Q: The target is a bacterial DUF465 domain-containing protein: MTSNHQQREQASPSFDELQASHRQYEQRLEELKKKAWLTPDEELEEKRLKKLKLQLNDQMASLRRAVS

The starting nanobody, numbered sequentially: QVQLQESGGGLVQAGGSLRLSCAASGHTSSIVSNGWFRQAPGKEREFVGAIKVEFGTLSYADSVKDRFTISRDNAKNTVYLEMNNLKPEDTAVYYCAARVAIPLGGGLEDYRHYWGQGTQVTVSS

The predicted pose of the binder on its target:
Amino acid sequence: MTSNHQQREQASPSFDELQASHRQYEQRLEELKKKAWLTPDEELEEKRLKKLKLQLNDQMASLRRAVS
Amino acid sequence: QVQLQESGGGLVQAGGSLRLSCAASGHTSSIVSNGWFRQAPGKEREFVGAIKVEFGTLSYADSVKDRFTISRDNAKNTVYLEMNNLKPEDTAVYYCAARVAIPLGGGLEDYRHYWGQGTQVTVSS
């Protein structure tokens, strides 16, 4: 009978990983903002990215409260 | 709450030039972009070009970008489409459009599109 070397599980994304995703979404939103006219697909993408950014902000705020 | 009226359409010979105008009235301070679209008989409406009110950023469809020019007179709330070296395939009803920002509060906004009635451009060979 051998003990299991079950190690620490990989946690959810770190604060730094959330920040990197937030910057990627911001960069894409800035690209869309430069266009004079968006296609319907680009309008859907813009809306989705804004929503994802808000979710990342909430996740980052939660991490700050949990670890401080 | 925005009304758009196109003018300047007509019959022109191939190789000729024409300038369309689109006058906006109503709540025009909320317009963030103006666009030009066209629709030939039996075809779907297609994008021609657009201008963003802020900084005058321009975008054109590949089929027209060496021949068509969009400009905007901010004082008159009027956008223009200058069409040069016209071809029979440019024959269509041309529509002016406006993208209007609607504030929702909290820094968020929605967008609404308004359309003109269209003006006919016919290019004869």

A: All structures and binding effects here are computed estimates that only experiments could confirm.

Q: In the binder, Ser33, Gly35 and Ala50 lie by the target's Trp37, while Ser33 and Lys52 hydrogen-bond to the target backbone. Is S33N/G35S/A50G/K52L a predicted improvement over the starting design?

A: No, it's a predicted step backward. No reliable binding arrangement emerges. Lost backbone bonds may contribute, but no single mutation can be blamed.

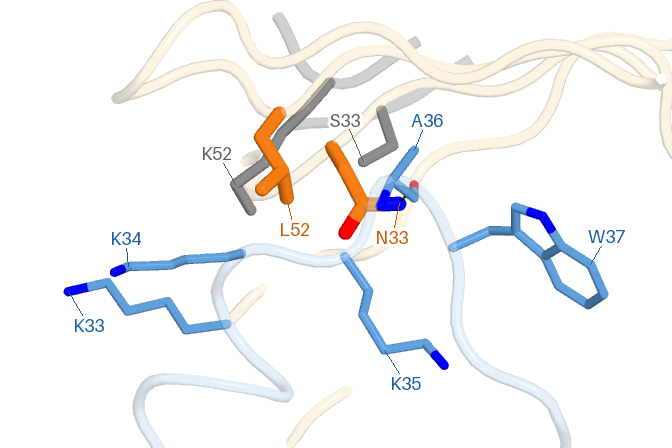
K52L and S33N beside target Lys33 through Trp37, with old side chains gray, new ones orange and target residues blue. Dashes in these pictures mark polar contacts in a single prediction; the discussion ignores those that don't recur across predictions.

Q: Arg99 in CDR3 rests against the target's Trp37 and forms salt bridges with its Glu43 and Glu46. Is R99N likely to reinforce the interaction?

A: Yes, likely reinforced, and this becomes the current lead. Asn99 keeps only the tryptophan contact, but binder Ser59 gains a backbone bond to target Ala36, and binder Leu108 meets target Lys50 and Lys51. The smaller side chain may let the binder settle differently.

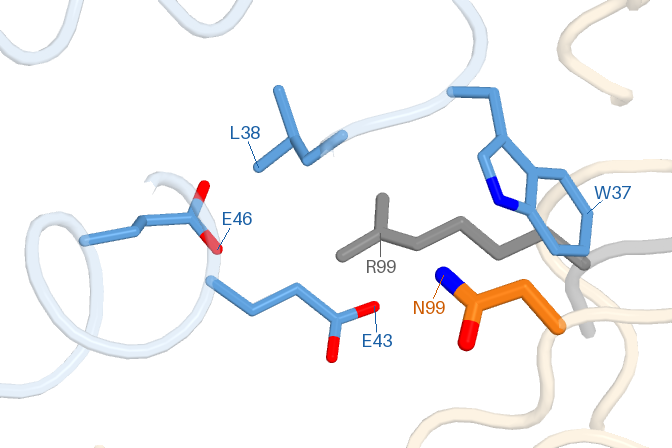
R99N with target Trp37, Leu38, Glu43 and Glu46.

Q: Tyr111 in CDR3 leans on the target's Glu43 and hydrogen-bonds to its Glu46. Does Y111P improve predicted binding?

A: No, it makes predicted binding much worse. Proline still touches Glu43 but loses the hydrogen bond, and binder Ser33 and Leu108 lose packing contacts. Its rigid ring may distort this version of the loop.

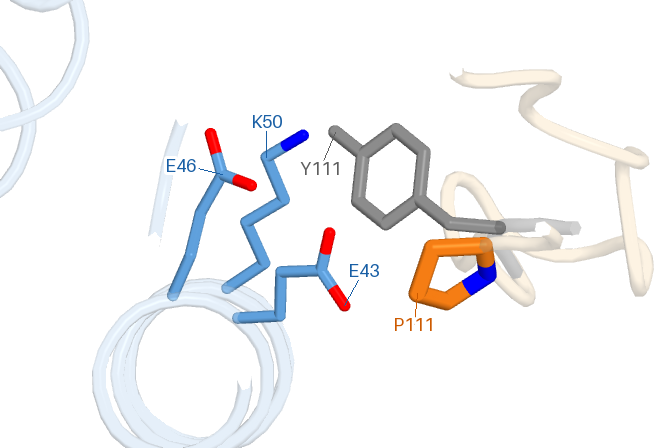
Y111P with target Glu43, Glu46 and Lys50.

Q: Lys52 in CDR2 bonds to the backbone of target Lys33 and touches target Ala36. Would you keep K52I or drop it?

A: Drop it; predicted binding suffers badly, with no dependable placement on the target. Isoleucine's side chain cannot hydrogen-bond, which probably matters beside exposed backbone.

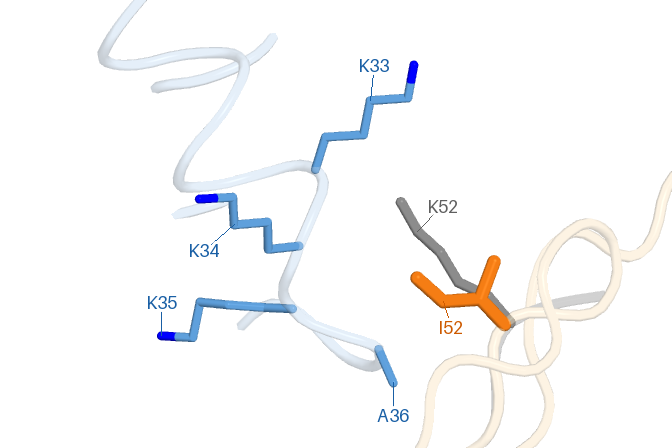
K52I with target Lys33 through Ala36.

Q: Ala97 in CDR3 sits against the target's Trp37. After A97M, how well does this binder bind?

A: Probably far less well than before. Methionine reaches Trp37, but binder Ser33, Ala50 and Asn99 lose contact with it. The longer side chain seems to displace the ring from its pocket.

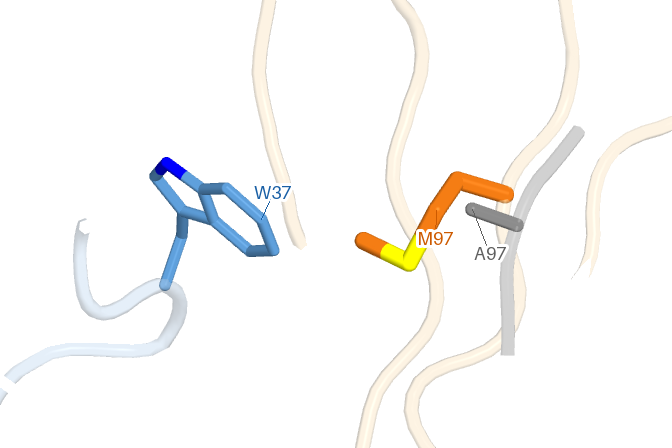
A97M with target Trp37.

Q: Asp110 in CDR3 forms a salt bridge with the target's Lys47. Evaluate D110Y: better binder, worse binder, or equivalent?

A: A worse binder, by prediction. Tyrosine finds no lasting partner, and binder Ser33, Leu108 and Tyr111 lose packing contacts. The charge pair probably helps hold CDR3 against the target helix.

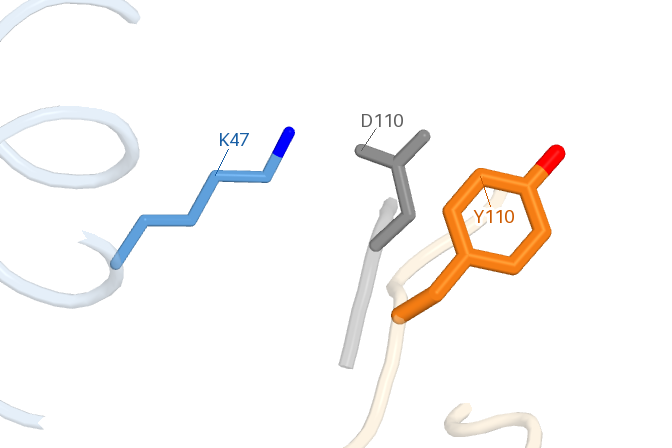
D110Y with target Lys47.

Q: Binder Lys52 still contacts the target's Lys33 backbone and Ala36. Is K52N expected to improve on the current lead?

A: Yes, a predicted improvement, and it becomes the current lead. Asn52 bonds to the backbone of both target Lys33 and Lys35. Binder Phe55 now lies against target Lys33 and Lys34, and binder Thr57 bonds to the latter's backbone, although the Ser59 bond and Tyr111's contact with Glu43 disappear. A short, neutral amide plausibly lets CDR2 approach this lysine-rich stretch more closely.

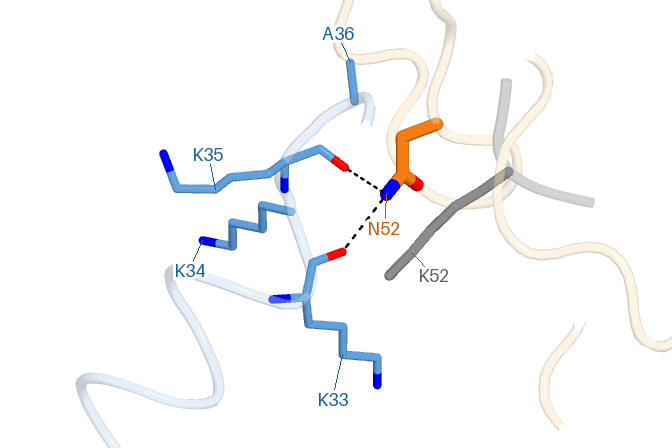
K52N with target Lys33 through Ala36.

Q: Binder Asn52 now holds the target backbone at Lys33 and Lys35. Is N52Y likely to reinforce the interaction?

A: No, likely severely undermined. No convincing complex is predicted. Tyrosine's ring is probably too bulky to place its hydroxyl where the amide bonds.

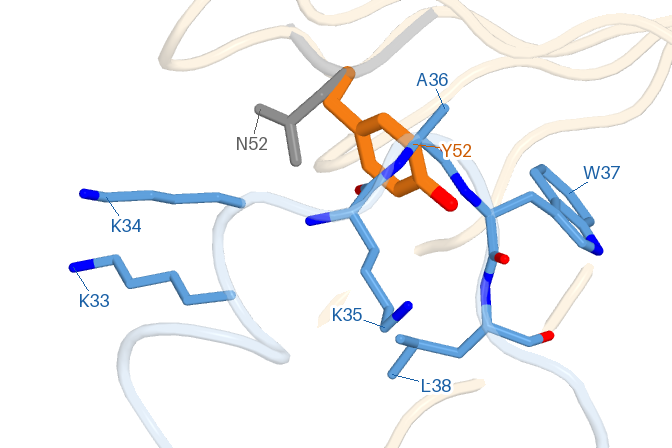
N52Y laid onto the earlier design's pose, with target Lys33 through Leu38.

Q: Glu109 in CDR3 forms a salt bridge with the target's Lys50. Does E109S improve predicted binding?

A: No, it's predicted to be roughly neutral, so Glu109 stays. Serine hydrogen-bonds to the same lysine, suggesting that a polar partner suffices.

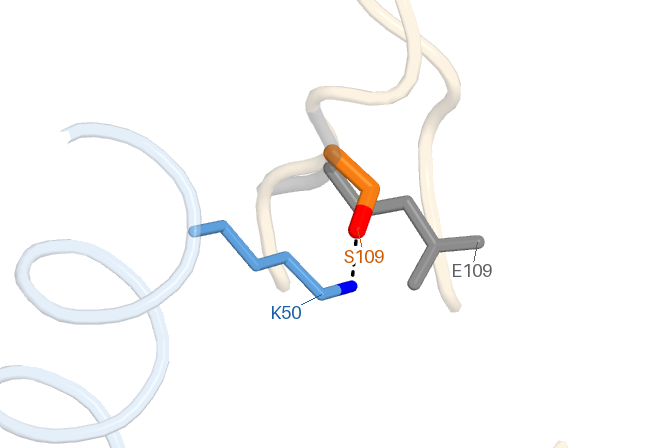
E109S with target Lys50.

Q: Gly35 in CDR1 only grazes the target's Trp37. Would you keep G35Q or drop it?

A: Drop it; predicted binding suffers. Glutamine meets Trp37 and CDR2 gains contacts, but binder Ala97 and Asn99 lose the ring, and binder Ser33 loses its backbone bond. Glycine apparently leaves space the tryptophan needs.

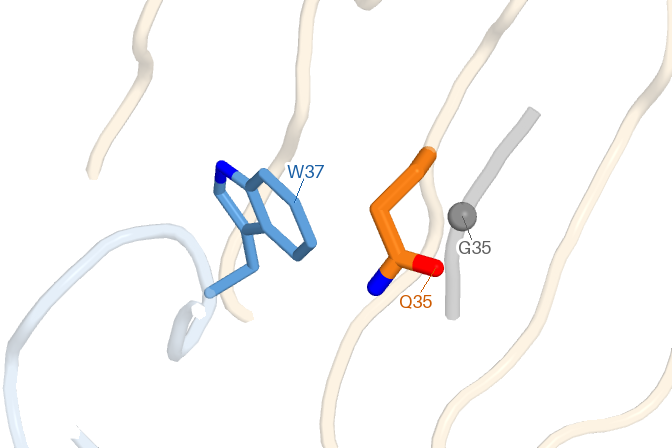
G35Q with target Trp37.

Q: Ile51 in CDR2 makes only marginal contact with the target's Ala36. After I51V, how well does this binder bind?

A: Probably about as well as before, so Ile51 stays. Valine is equally peripheral, and the missing carbon seems to matter little.

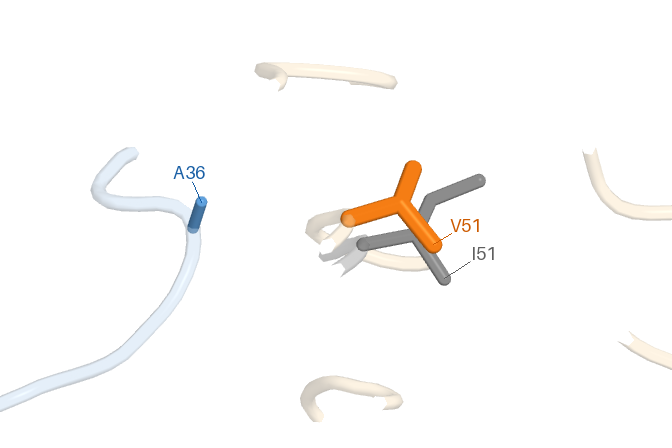
I51V with target Ala36.

Q: Binder Ser33 and Asn52 bond to the target backbone, Leu58 skims the target's Ala36, and Gly107 has no regular partner. Evaluate S33G/N52L/L58A/G107K: better, worse, or equivalent?

A: A much worse binder, by prediction, with no trustworthy arrangement on the target. Removing two polar side chains from the target loop is a plausible cause, though neither mutation is isolated.

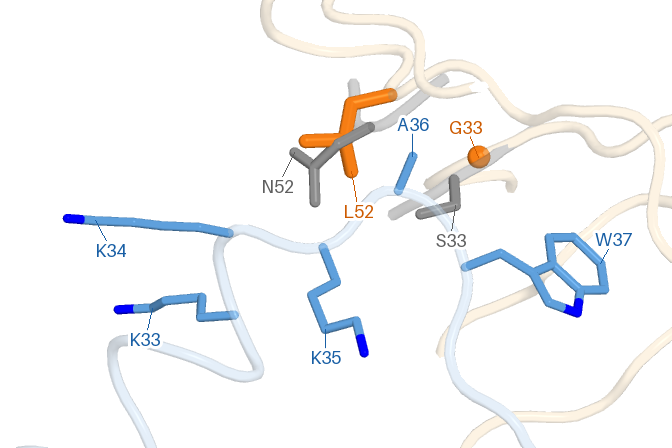
N52L and S33G with target Lys33 through Trp37.

Q: Binder Ser33 and Ala50 flank the target's Ala36 and Trp37, Gly106 brushes its Leu54, and Glu109 pairs with its Lys50. Is S33I/A50L/G106I/E109D a predicted improvement over the current lead?

A: No, it's a large predicted step backward, and the binder finds no settled position. Added bulk may crowd Trp37, but the individual effects cannot be separated.

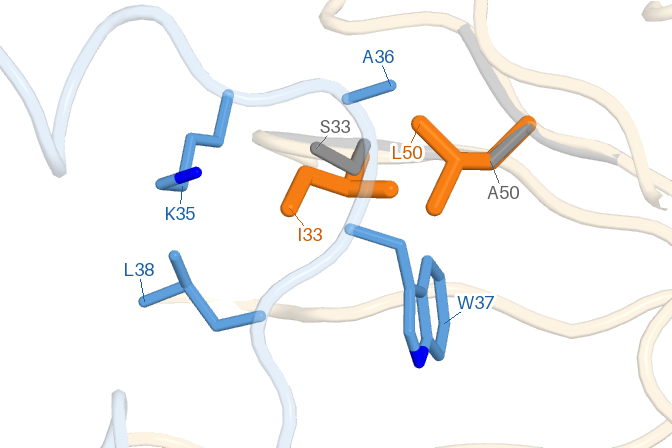
S33I and A50L laid onto the earlier design's pose, with target Lys35 through Leu38.

Q: In CDR3, Asn99 touches the target's Trp37, Leu108 its Lys50 and Leu54, Glu109 its Lys50, and Tyr111 its Glu46. Is N99R/L108R/E109Y/Y111P likely to reinforce the interaction?

A: No, likely left as is, and the current lead stands. Arg99 contacts target Trp37 and Leu38 and restores the salt bridges to Glu43 and Glu46. The other new residues contribute little contact, and binder Asp110 loses its salt bridge. Gains may offset losses, and the cost of Pro111 seems to depend on its surroundings.

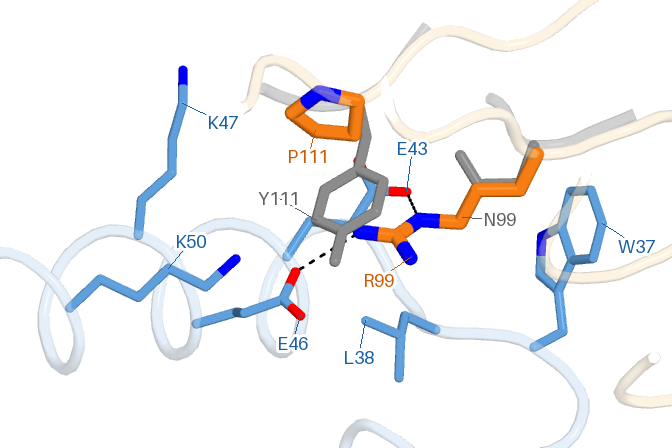
N99R and Y111P with target Trp37, Leu38, Glu43, Glu46, Lys47 and Lys50.

Q: Glu54 in CDR2 forms a salt bridge with the target's Lys33. Does E54W improve predicted binding?

A: No, it makes predicted binding worse. Tryptophan makes no sustained contact. Two hydrogen bonds appear elsewhere, but binder Phe55 and Leu108 lose packing and Glu109 loses its salt bridge. The acid probably helps position CDR2.

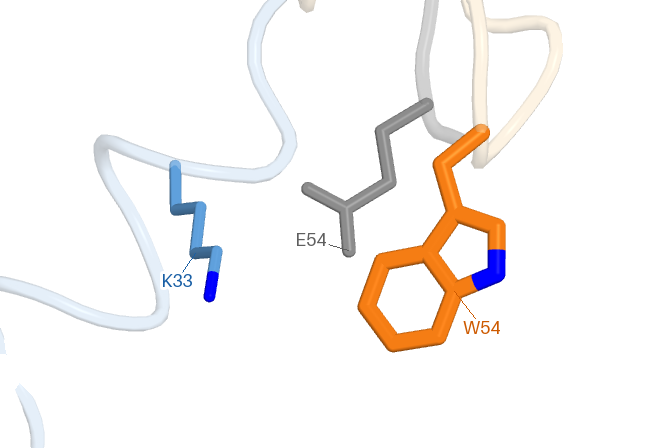
E54W with target Lys33.

Q: Binder Asn99 touches the target's Trp37 and Tyr111 bonds to its Glu46, while Val32 and Arg112 have no consistent partners. Would you keep V32L/N99R/Y111V/R112K or drop it?

A: Keep it; predicted binding improves, making this the current lead. Arg99 again contacts target Trp37, Leu38, Glu43 and Glu46. Val111 only grazes the target, Leu32 and Lys112 remain unengaged, and Leu108 loses target Lys50. Arginine may suit this altered setting, but since removing it helps earlier, it cannot take the credit alone.

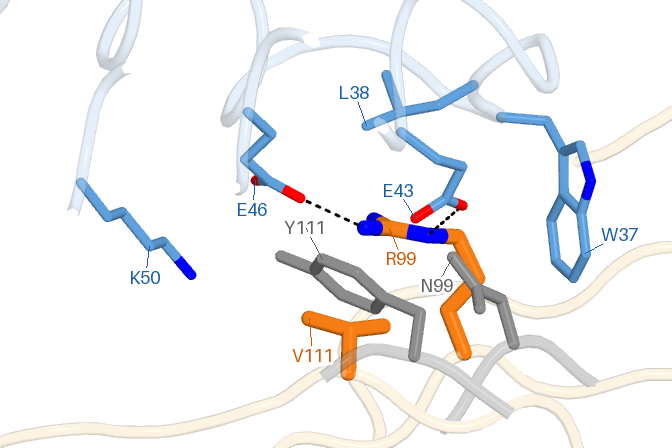
N99R and Y111V with target Trp37, Leu38, Glu43, Glu46 and Lys50.

Q: Which design is best overall?

A: That last one, carrying V32L/K52N/Y111V/R112K relative to the start. It is predicted to bind far better than the starting nanobody, with moderate confidence in the modelled interface.

Its sequence is: QVQLQESGGGLVQAGGSLRLSCAASGHTSSILSNGWFRQAPGKEREFVGAINVEFGTLSYADSVKDRFTISRDNAKNTVYLEMNNLKPEDTAVYYCAARVAIPLGGGLEDVKHYWGQGTQVTVSS

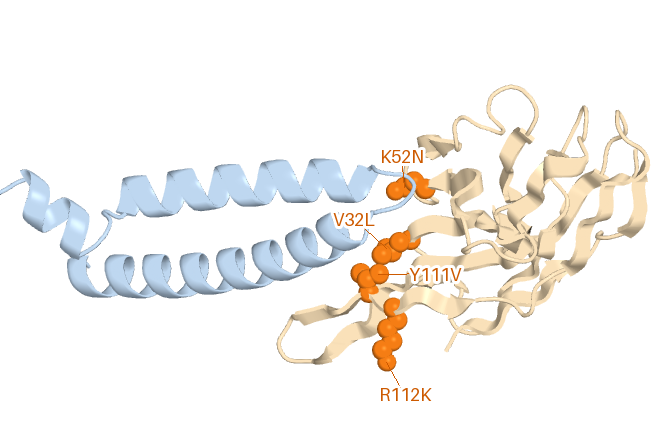
The final complex, with the target pale blue, the binder pale orange and side chains differing from the start as orange spheres.

Q: What does this target want from a binder?

A: The predictions favor a roomy pocket for the target's Trp37, lined by binder Phe37, Phe47, Arg99 and His113, with small residues at binder positions 33, 35, 50 and 97. They also favor short polar side chains facing the target backbone from Lys33 to Ala36: binder Ser33, Thr57 and especially Asn52, with Phe55 packing alongside.

Around that center, binder Glu54 and Asp110 pair with target Lys33 and Lys47, and binder Leu108 covers target Leu54. Binder position 109 can be acidic or small and polar. At 99, either asparagine or arginine can serve, depending on the rest of the design.

The predictions argue against crowding the tryptophan pocket, putting hydrophobic or aromatic residues at 52, replacing the acids at 54 and 110 with aromatics, and introducing proline at 111 on its own.